Designing a minibinder against a DUF4440 domain-containing protein from Massilia oculi

This site asks one small protein to fit two different surfaces: an N-terminal helix bearing lysines and hydrophobic side chains, and a set of strands where nonpolar patches alternate with polar and charged groups. The binder, a 73-residue chain with three helices, has to cover the greasy parts without stranding polar groups away from water.

Target sequence: MNKKTIKYAIYSLVAMSIAASMAHAKSDFQTPPSLSRGSTMKAPDAMQALRDAEMLREDAMARGDVELLKNLFSDYYYHVESNGRVRSKTQLLMAVQRGELKFLSYKVDEVEIRLNGFVAVAVGRFTVTREVGLDKIQYTGRFMRVWERHGNRWRNTMHQSTEVKPAVSALRNSVSTQ

Starting binder: SNEAEDRRLERIYNVHKRLLQSGKLSEETQEDVIARLQSMVVYIDFLMERDRRRAAGEDTAEFEAEFDAFSFV

Structure prediction before any mutation:
Amino acid sequence: MNKKTIKYAIYSLVAMSIAASMAHAKSDFQTPPSLSRGSTMKAPDAMQALRDAEMLREDAMARGDVELLKNLFSDYYYHVESNGRVRSKTQLLMAVQRGELKFLSYKVDEVEIRLNGFVAVAVGRFTVTREVGLDKIQYTGRFMRVWERHGNRWRNTMHQSTEVKPAVSALRNSVSTQ
Amino acid sequence: SNEAEDRRLERIYNVHKRLLQSGKLSEETQEDVIARLQSMVVYIDFLMERDRRRAAGEDTAEFEAEFDAFSFV
């Protein structure tokens, strides 16, 4: 598909997803709380393994650990930067190895994990500081990551982030208008 | 190339489509996926404007550099 076709496909998909959500809203009732809270707990080892993988990913990004990232990423990993630029697994790992993606700090501030069988979505917020020339630039973004499980191992298949607007909109505007 | 770029955009769209079509997303997760798709439209609009400027013979280096200023991870 070309860019125009993908754009209209997105609009259509969004519209259908909203309509489907509205159709299901009144049929979605909860099991009574008194029955069991334990039955809503997913495999605890799978959840703990994913929390560990998320922490390892954070550490590896912060330190530029190419080998750890290589082991965490699936072979078809997609990395979507906040500006929408897409990097493959190889492109991202080479950028880290070359020092093109180098952080003074990399912190995940919030993580919520939503596990659904062998697929999980991690959503949260992260803050990075990077050096650009002699200046330090801080960025805060909200992320979504997709993880897929093979046996006892979680592989990160996608990361996408968007900028969290700062309280001082002038800083964001100066970047977007230059 | 534009062909490789279009293929990557299509793959990202297909991932989001599969997530939404799973029928298992919480309402909050579905909202996040929709927000990501909407952000993707903004990026597509940028790429289409870049391509329009290139076709008109304009130098796009500064326009593209402004977009890349927030390239982190």
């Amino acid at each position: 598909m070309n860019k125009k076709t993908i754009k209209y496909a997105i609009y259509s998909l969004v519209a259908m997803s909203i309509a489907a959500s509205m159709a299901h809203a009144k049929s979605d009732f909860q099991t009574p709380p008194s029955l069991s809270r334990g039955s809503t707990m997913k495999a605890p080892d799978a959840m703990q393994a994913l929390r560990d993988a998320e922490m390892l990913r954070e550490d590896a990004m912060a330190r530029g650990d190419v080998e750890l990232l290589k082991n965490l990423f699936s072979d078809y990993y997609y990395h979507v930067e906040s500006n929408g630029r897409v990097r493959s697994k190889t492109q991202l790992l080479m950028a880290v190895q070359r020092g093109e993606l180098k952080f003074l700090s990399y912190k995940v501030d919030e993580v919520e994990i939503r596990l659904n069988g062998f697929v999980a979505v991690a959503v949260g917020r992260f803050t990075v500081t990077r050096e650009v020339g002699l200046d330090k630039i801080q960025y805060t973004g909200r992320f979504m990551r997709v993880w897929e499980r093979h046996g006892n191992r979680w592989r990160n298949t996608m990361h996408q982030s968007t900028e969290v607007k700062p309280a001082v909109s002038a800083l964001r505007n100066s970047v977007s208008t230059q | 190339s534009n062909e490789a770029e279009d293929r990557r955009l299509e793959r990202i769209y297909n991932v989001h489509k599969r997530l939404l079509q799973s029928g298992k997303l919480s309402e909050e997760t579905q909202e996040d996926v929709i927000a990501r798709l909407q952000s993707m439209v903004v990026y597509i609009d940028f790429l289409m404007e870049r391509d329009r400027r290139r076709a008109a013979g304009e130098d796009t280096a500064e326009f593209e550099a402004e977009f890349d200023a927030f390239s982190f991870v």

All structures and effects reported here are computed, not measured. Each trial makes substitutions in the template, the best binder so far, and is compared with it.

1. Arg8Gln and Ile12Val alter helix 1, where both original residues rest on target Val86, while Phe70Gln replaces a loop residue that only grazes the target. The predicted effect is positive, and this becomes the template. Gln8 and Val12 now meet target Tyr78, Val12 also reaches Val80, and Gln70 stays peripheral. Smaller side chains may seat helix 1 better on the strands, but no single substitution can be credited.

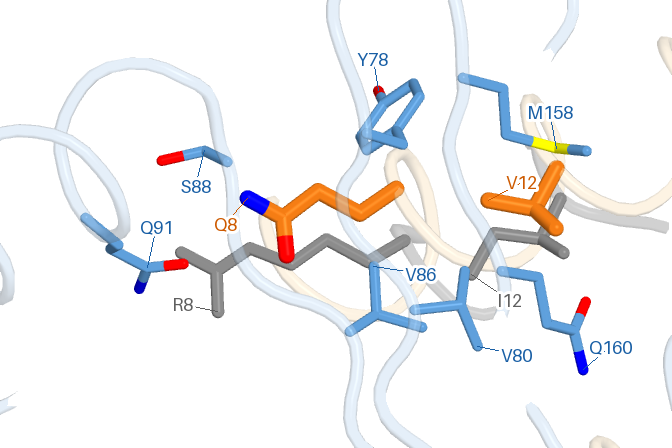
Arg8Gln and Ile12Val near target Tyr78, Val80 and Val86, with old side chains in gray, new ones in orange and target residues in blue. Only one of the repeated predictions is pictured each time, with dashes for its possible hydrogen bonds; the description keeps to bonds found in a majority of the models.

2. Arg11Leu replaces a helix 1 arginine that lies against target Tyr76 and Tyr78 and hydrogen-bonds to the latter. It is predicted to be tolerated, without gain, so the template stands. Leu11 makes no lasting contact, suggesting that the arginine's interactions add little.

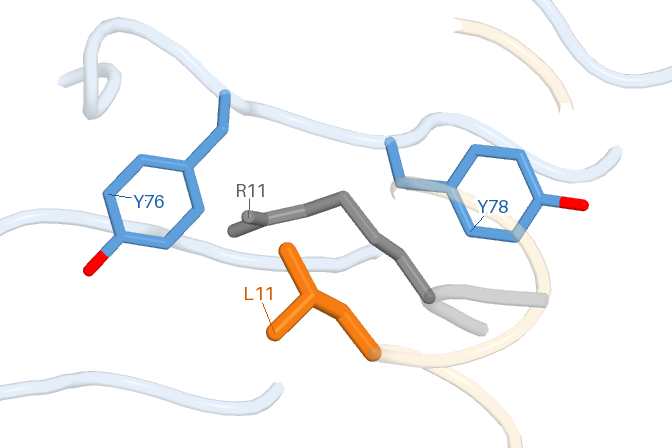
Arg11Leu beside target Tyr76 and Tyr78.

3. Glu5Asp and Asp6Phe change helix 1 acids that both form salt bridges with target Lys3; Asp6 also touches target Asn2. The pair is predicted to be severely damaging and is dropped. No reliable bound structure emerges. Shortening one acid and removing the other plausibly undoes the charge pairing, though their effects cannot be separated.

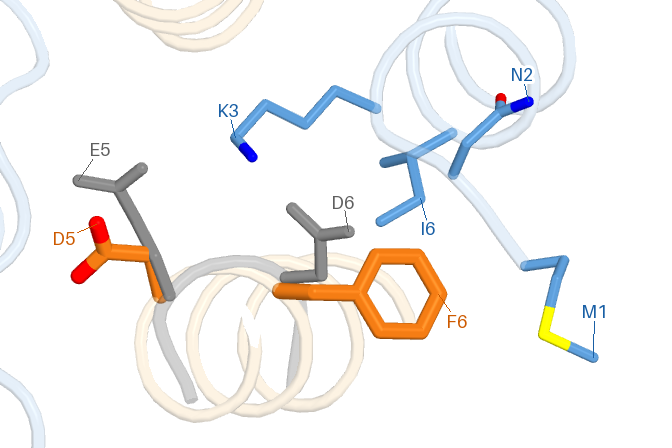
Glu5Asp and Asp6Phe near target Met1, Asn2, Lys3 and Ile6.

4. His16Asn exchanges a helix 1 ring that presses on target Met144 and Met158. The variant scores far above the template and replaces it. Asn16 gives up the methionine contacts and hydrogen-bonds to target Gln160. A compact amide probably fits this partly polar spot more easily than the bulkier ring.

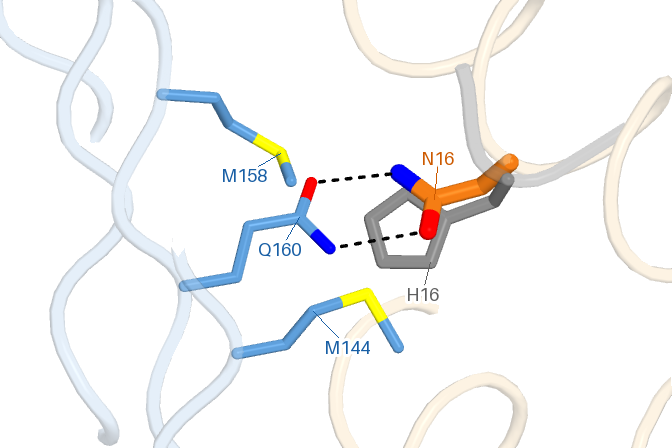
His16Asn with target Met144, Met158 and Gln160.

5. Lys24Ile and Phe72Ile change loop residues with only glancing side-chain contacts, Lys24 with target Pro33 and Phe72 around target Ser82 and Tyr139. Together they are expected to enhance affinity greatly, and both are kept. Ile24 packs against target Arg114 and Val121, its backbone hydrogen-bonding to Arg114. Ile72 settles against target Tyr139 and Glu163, with backbone bonds to Ser82. Branched hydrophobic side chains may anchor these loops, though either could supply most of the gain. The bond from binder Asn16 to target Gln160 disappears, so it seems dispensable.

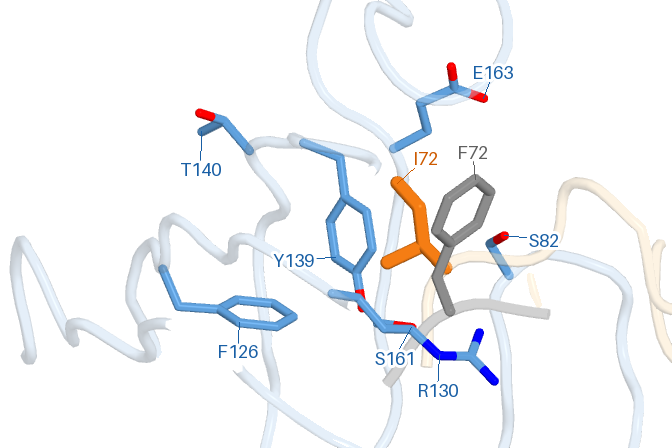
Phe72Ile among target Ser82, Phe126, Tyr139 and Glu163.

6. Val73Gly removes the binder's last side chain, which touches target His79, Glu81 and Leu101 while its backbone bonds to Tyr139. The predicted effect is neutral, and Val73 stays. Gly73 makes backbone hydrogen bonds to target His79, His159 and Ser161, which may offset the lost packing.

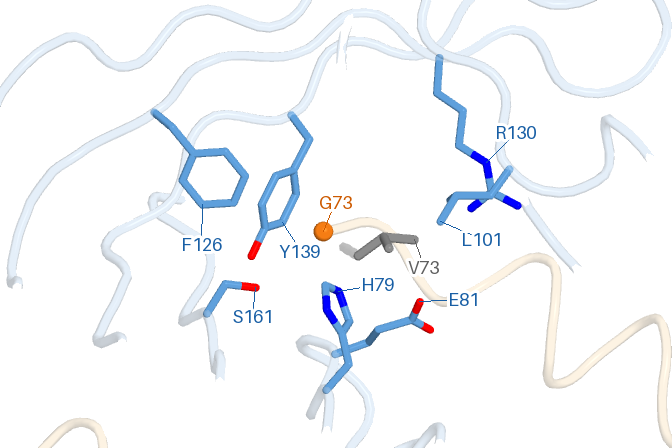
Val73Gly near target His79, Glu81, Leu101, Tyr139 and Ser161.

7. Gln30Leu, at a helix 2 position with no stable target contact in the template, is combined with Val73Gly, which again removes the packing on target His79, Glu81 and Leu101. The combination is predicted to weaken binding sharply and is discarded. Leu30 finds no partner either, and Gly73 bonds to target His79. Since Val73Gly alone is neutral, suspicion falls on Leu30 or the pairing, but the contacts offer no clear explanation.

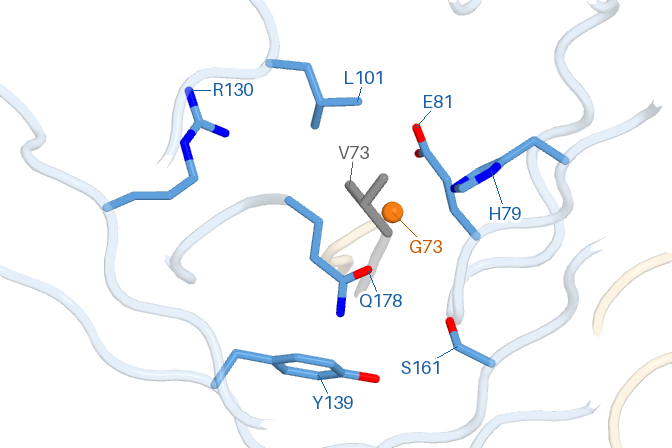
Val73Gly with target His79, Glu81, Leu101 and Tyr139.

8. Leu20Val shortens a helix 1 residue resting on target Leu13. Arg36Gln replaces a helix 2 arginine that hydrogen-bonds to target Thr162 and the backbone of Ser82 and Ser161. The variant scores level with the template and is not adopted. Val20 only brushes the target helix, while Gln36 lies against target Val80 and Gln160. The arginine's hydrogen bonds appear replaceable.

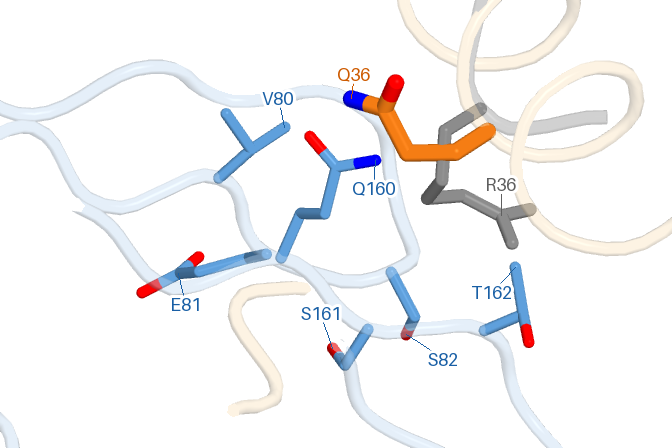
Arg36Gln near target Val80, Ser82, Gln160, Ser161 and Thr162.

9. Val33Ser changes a helix 2 residue that packs against target Met144. It is expected to reduce affinity greatly, so Val33 remains. Ser33 scarcely reaches target Met144 or Gln160. The likely cost is lost hydrophobic packing, with a hydroxyl left in nonpolar surroundings.

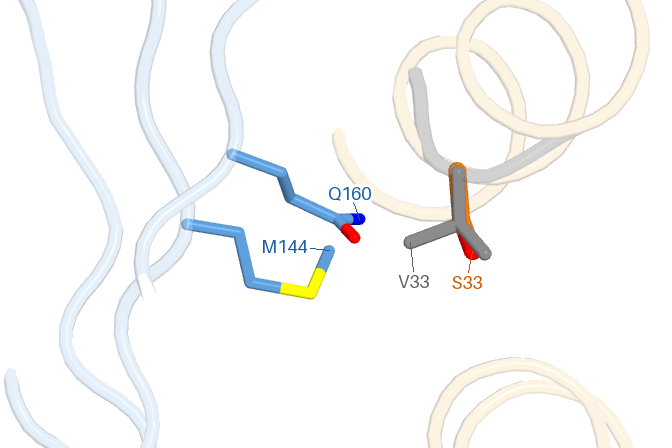
Val33Ser beside target Met144 and Gln160.

10. Thr29Gly, Arg36Ala, Gln38Ile and Met40Leu all fall in helix 2. Thr29 touches target Val123 and Met144, Arg36 bonds around Ser82 and Thr162, Gln38 meets Val14, and Met40 contacts Ile10 and Gly84. The set is predicted to be advantageous and becomes the template. Gly29 makes only faint contact, Ala36 sits on target Gln160, Ile38 has no steady partner, and Leu40 retains target Ile10. Binder Asn16 regains its bond to target Gln160, and binder Asp32 meets target Arg142. Less bulk may let the helix settle, but individual contributions are unresolved.

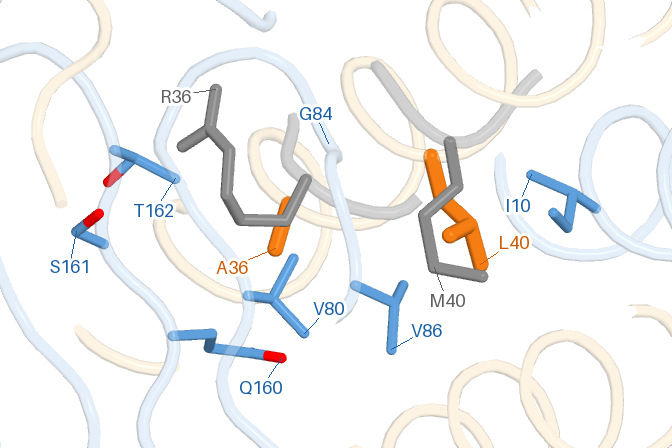
Arg36Ala and Met40Leu near target Ile10, Gly84, Gln160 and Thr162.

11. Ile24Ser, Glu28Trp, Asp45Glu and Ser71Gly are made together. Loop residue Ile24 rests on target Arg114 and Val121, helix 2 residues Glu28 and Asp45 pair with target Arg142 and Lys7, and loop residue Ser71 hydrogen-bonds to target Glu81 and Asn83. The predicted effect is strongly negative, and none is kept. The complex cannot be modelled with confidence. Losing a hydrophobic anchor, a salt bridge and polar bonds at once may be too much.

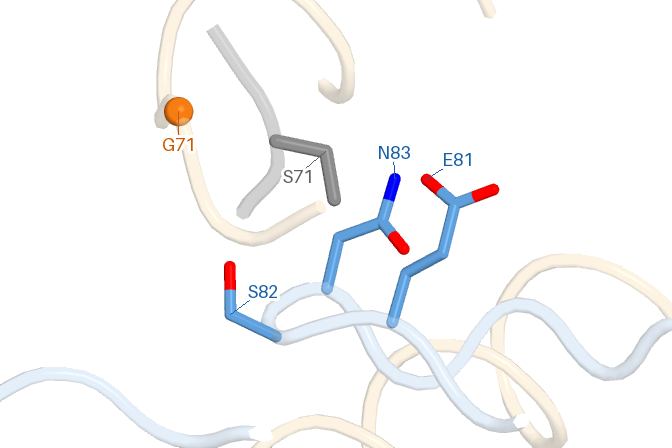
Ser71Gly, overlaid on the template's pose, with target Glu81, Ser82 and Asn83.

12. Arg11Val removes the helix 1 arginine, which now bonds to the backbone of target Tyr76 and lies against Tyr76 and Tyr78. Predicted binding is essentially unchanged, as is the template. Val11 keeps contact with target Tyr78. Like leucine earlier, it suggests that this position needs no charge.

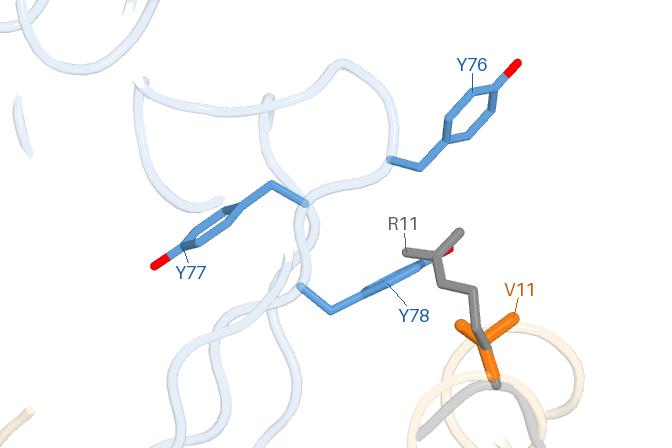
Arg11Val beside target Tyr76, Tyr77 and Tyr78.

13. Arg11Val, again replacing the arginine on target Tyr76 and Tyr78, is paired with Glu28Gln, which neutralizes the helix 2 partner of target Arg142. The pair is predicted to be tolerated but brings no advantage and is set aside. Val11 touches target Tyr78, and Gln28 still lies against Arg142. That salt bridge seems optional, perhaps because binder Asp32 also pairs with this arginine.

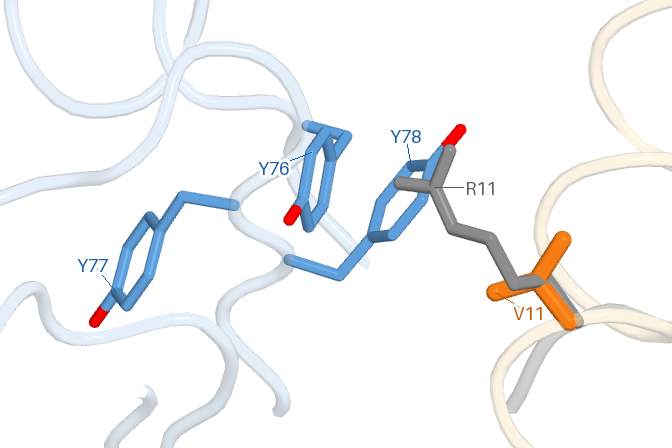
Arg11Val with target Tyr76, Tyr77 and Tyr78.

14. Gly29Ala adds a methyl group where helix 2 skims target Val123 and Met144. It scores about the same as the template, which keeps glycine. Ala29 packs against target Val123, a contact apparently too small to matter.

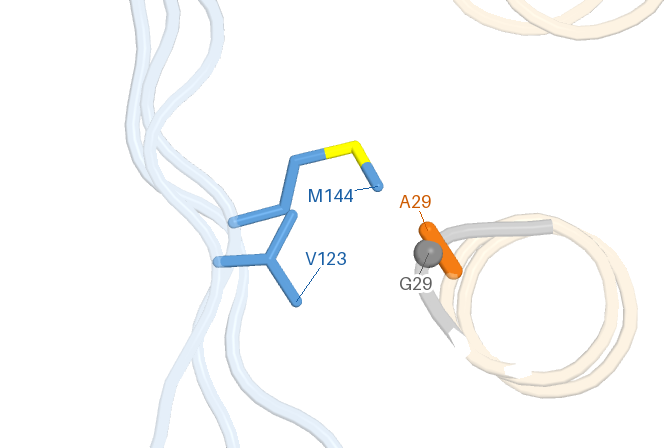
Gly29Ala near target Val123 and Met144.

15. Val12Ser, Asn16Leu, Val33Arg and Phe67Leu span all three helices. Val12 sits on target Tyr78, Val80 and Val86, Asn16 bonds to Gln160, Val33 covers Met144, and Phe67 contacts Asn83. This variant scores far below the template and is rejected. No credible docking arrangement is found. Polar groups at hydrophobic positions 12 and 33 are plausible causes, the latter consistent with Val33Ser, but Leu16 may also contribute.

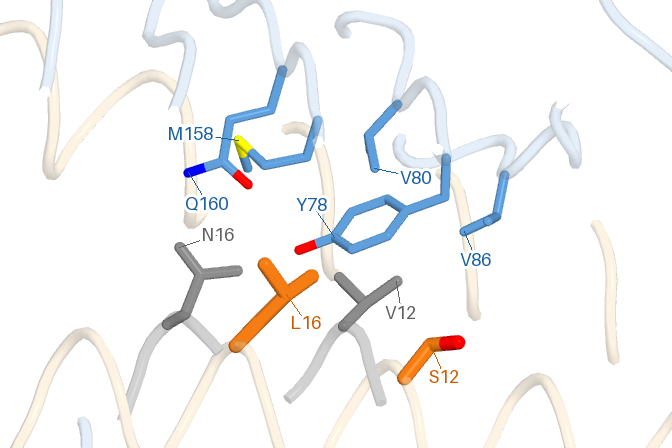
Val12Ser and Asn16Leu, overlaid on the template's pose, with target Tyr78, Val80, Val86, Met158 and Gln160.

16. Glu28Ala removes the helix 2 acid paired with target Arg142, and Phe67Leu replaces the helix 3 ring against target Asn83. The predicted effect is negligible, and the template stands. Ala28 hardly reaches target Arg142, while Leu67 keeps the backbone bond to Asn83 and touches Arg85. Neither the charge nor the ring appears necessary.

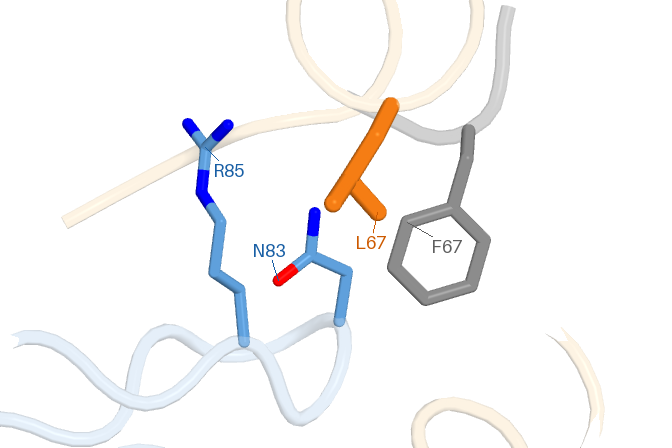
Glu28Ala's partner substitution, Phe67Leu, beside target Asn83 and Arg85.

The best design is the template from trial 10, which carries the substitutions of trials 1, 4, 5 and 10. It is predicted to bind far more strongly than the starting binder, and its interface is modelled with confidence.

Final binder: SNEAEDRQLERVYNVNKRLLQSGILSEEGQEDVIAALISLVVYIDFLMERDRRRAAGEDTAEFEAEFDAQSIV

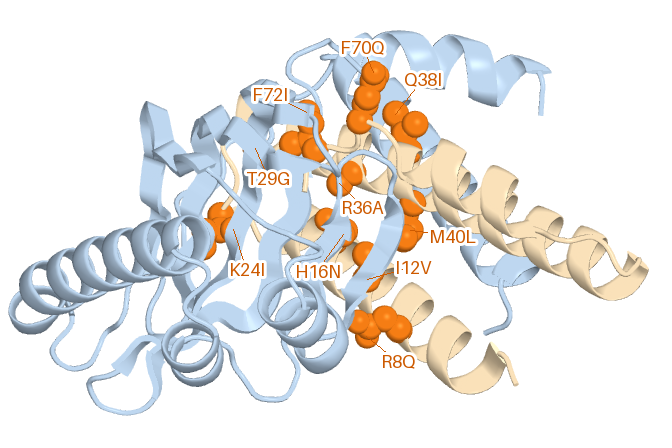
The final complex, with the target in pale blue, the binder in pale orange and side chains that differ from the start as orange spheres.

On the target's strands, the predictions favor compact side chains: binder Val33 on target Met144, and binder Asn16, in place of histidine, facing target Gln160. These have the clearest individual support. Grouped substitutions also point to binder Val12 on target Tyr78, Val80 and Val86, isoleucines at loop positions 24 and 72, and small residues at 29 and 36.

Along the target's helix, the model places binder Tyr13, Leu37, Leu40, Val41 and Ile44 on a largely hydrophobic face, with acids at binder positions 5, 6 and 45 meeting target Lys3 and Lys7. Most of these are not tested individually. Binder positions 11, 28, 67 and 73 accept some variation without predicted gain. The predictions argue against a polar residue at binder position 33 and, less directly, against polar residues at 12 or 24, leucine at 30, and disturbing the acids at 5 and 6 together.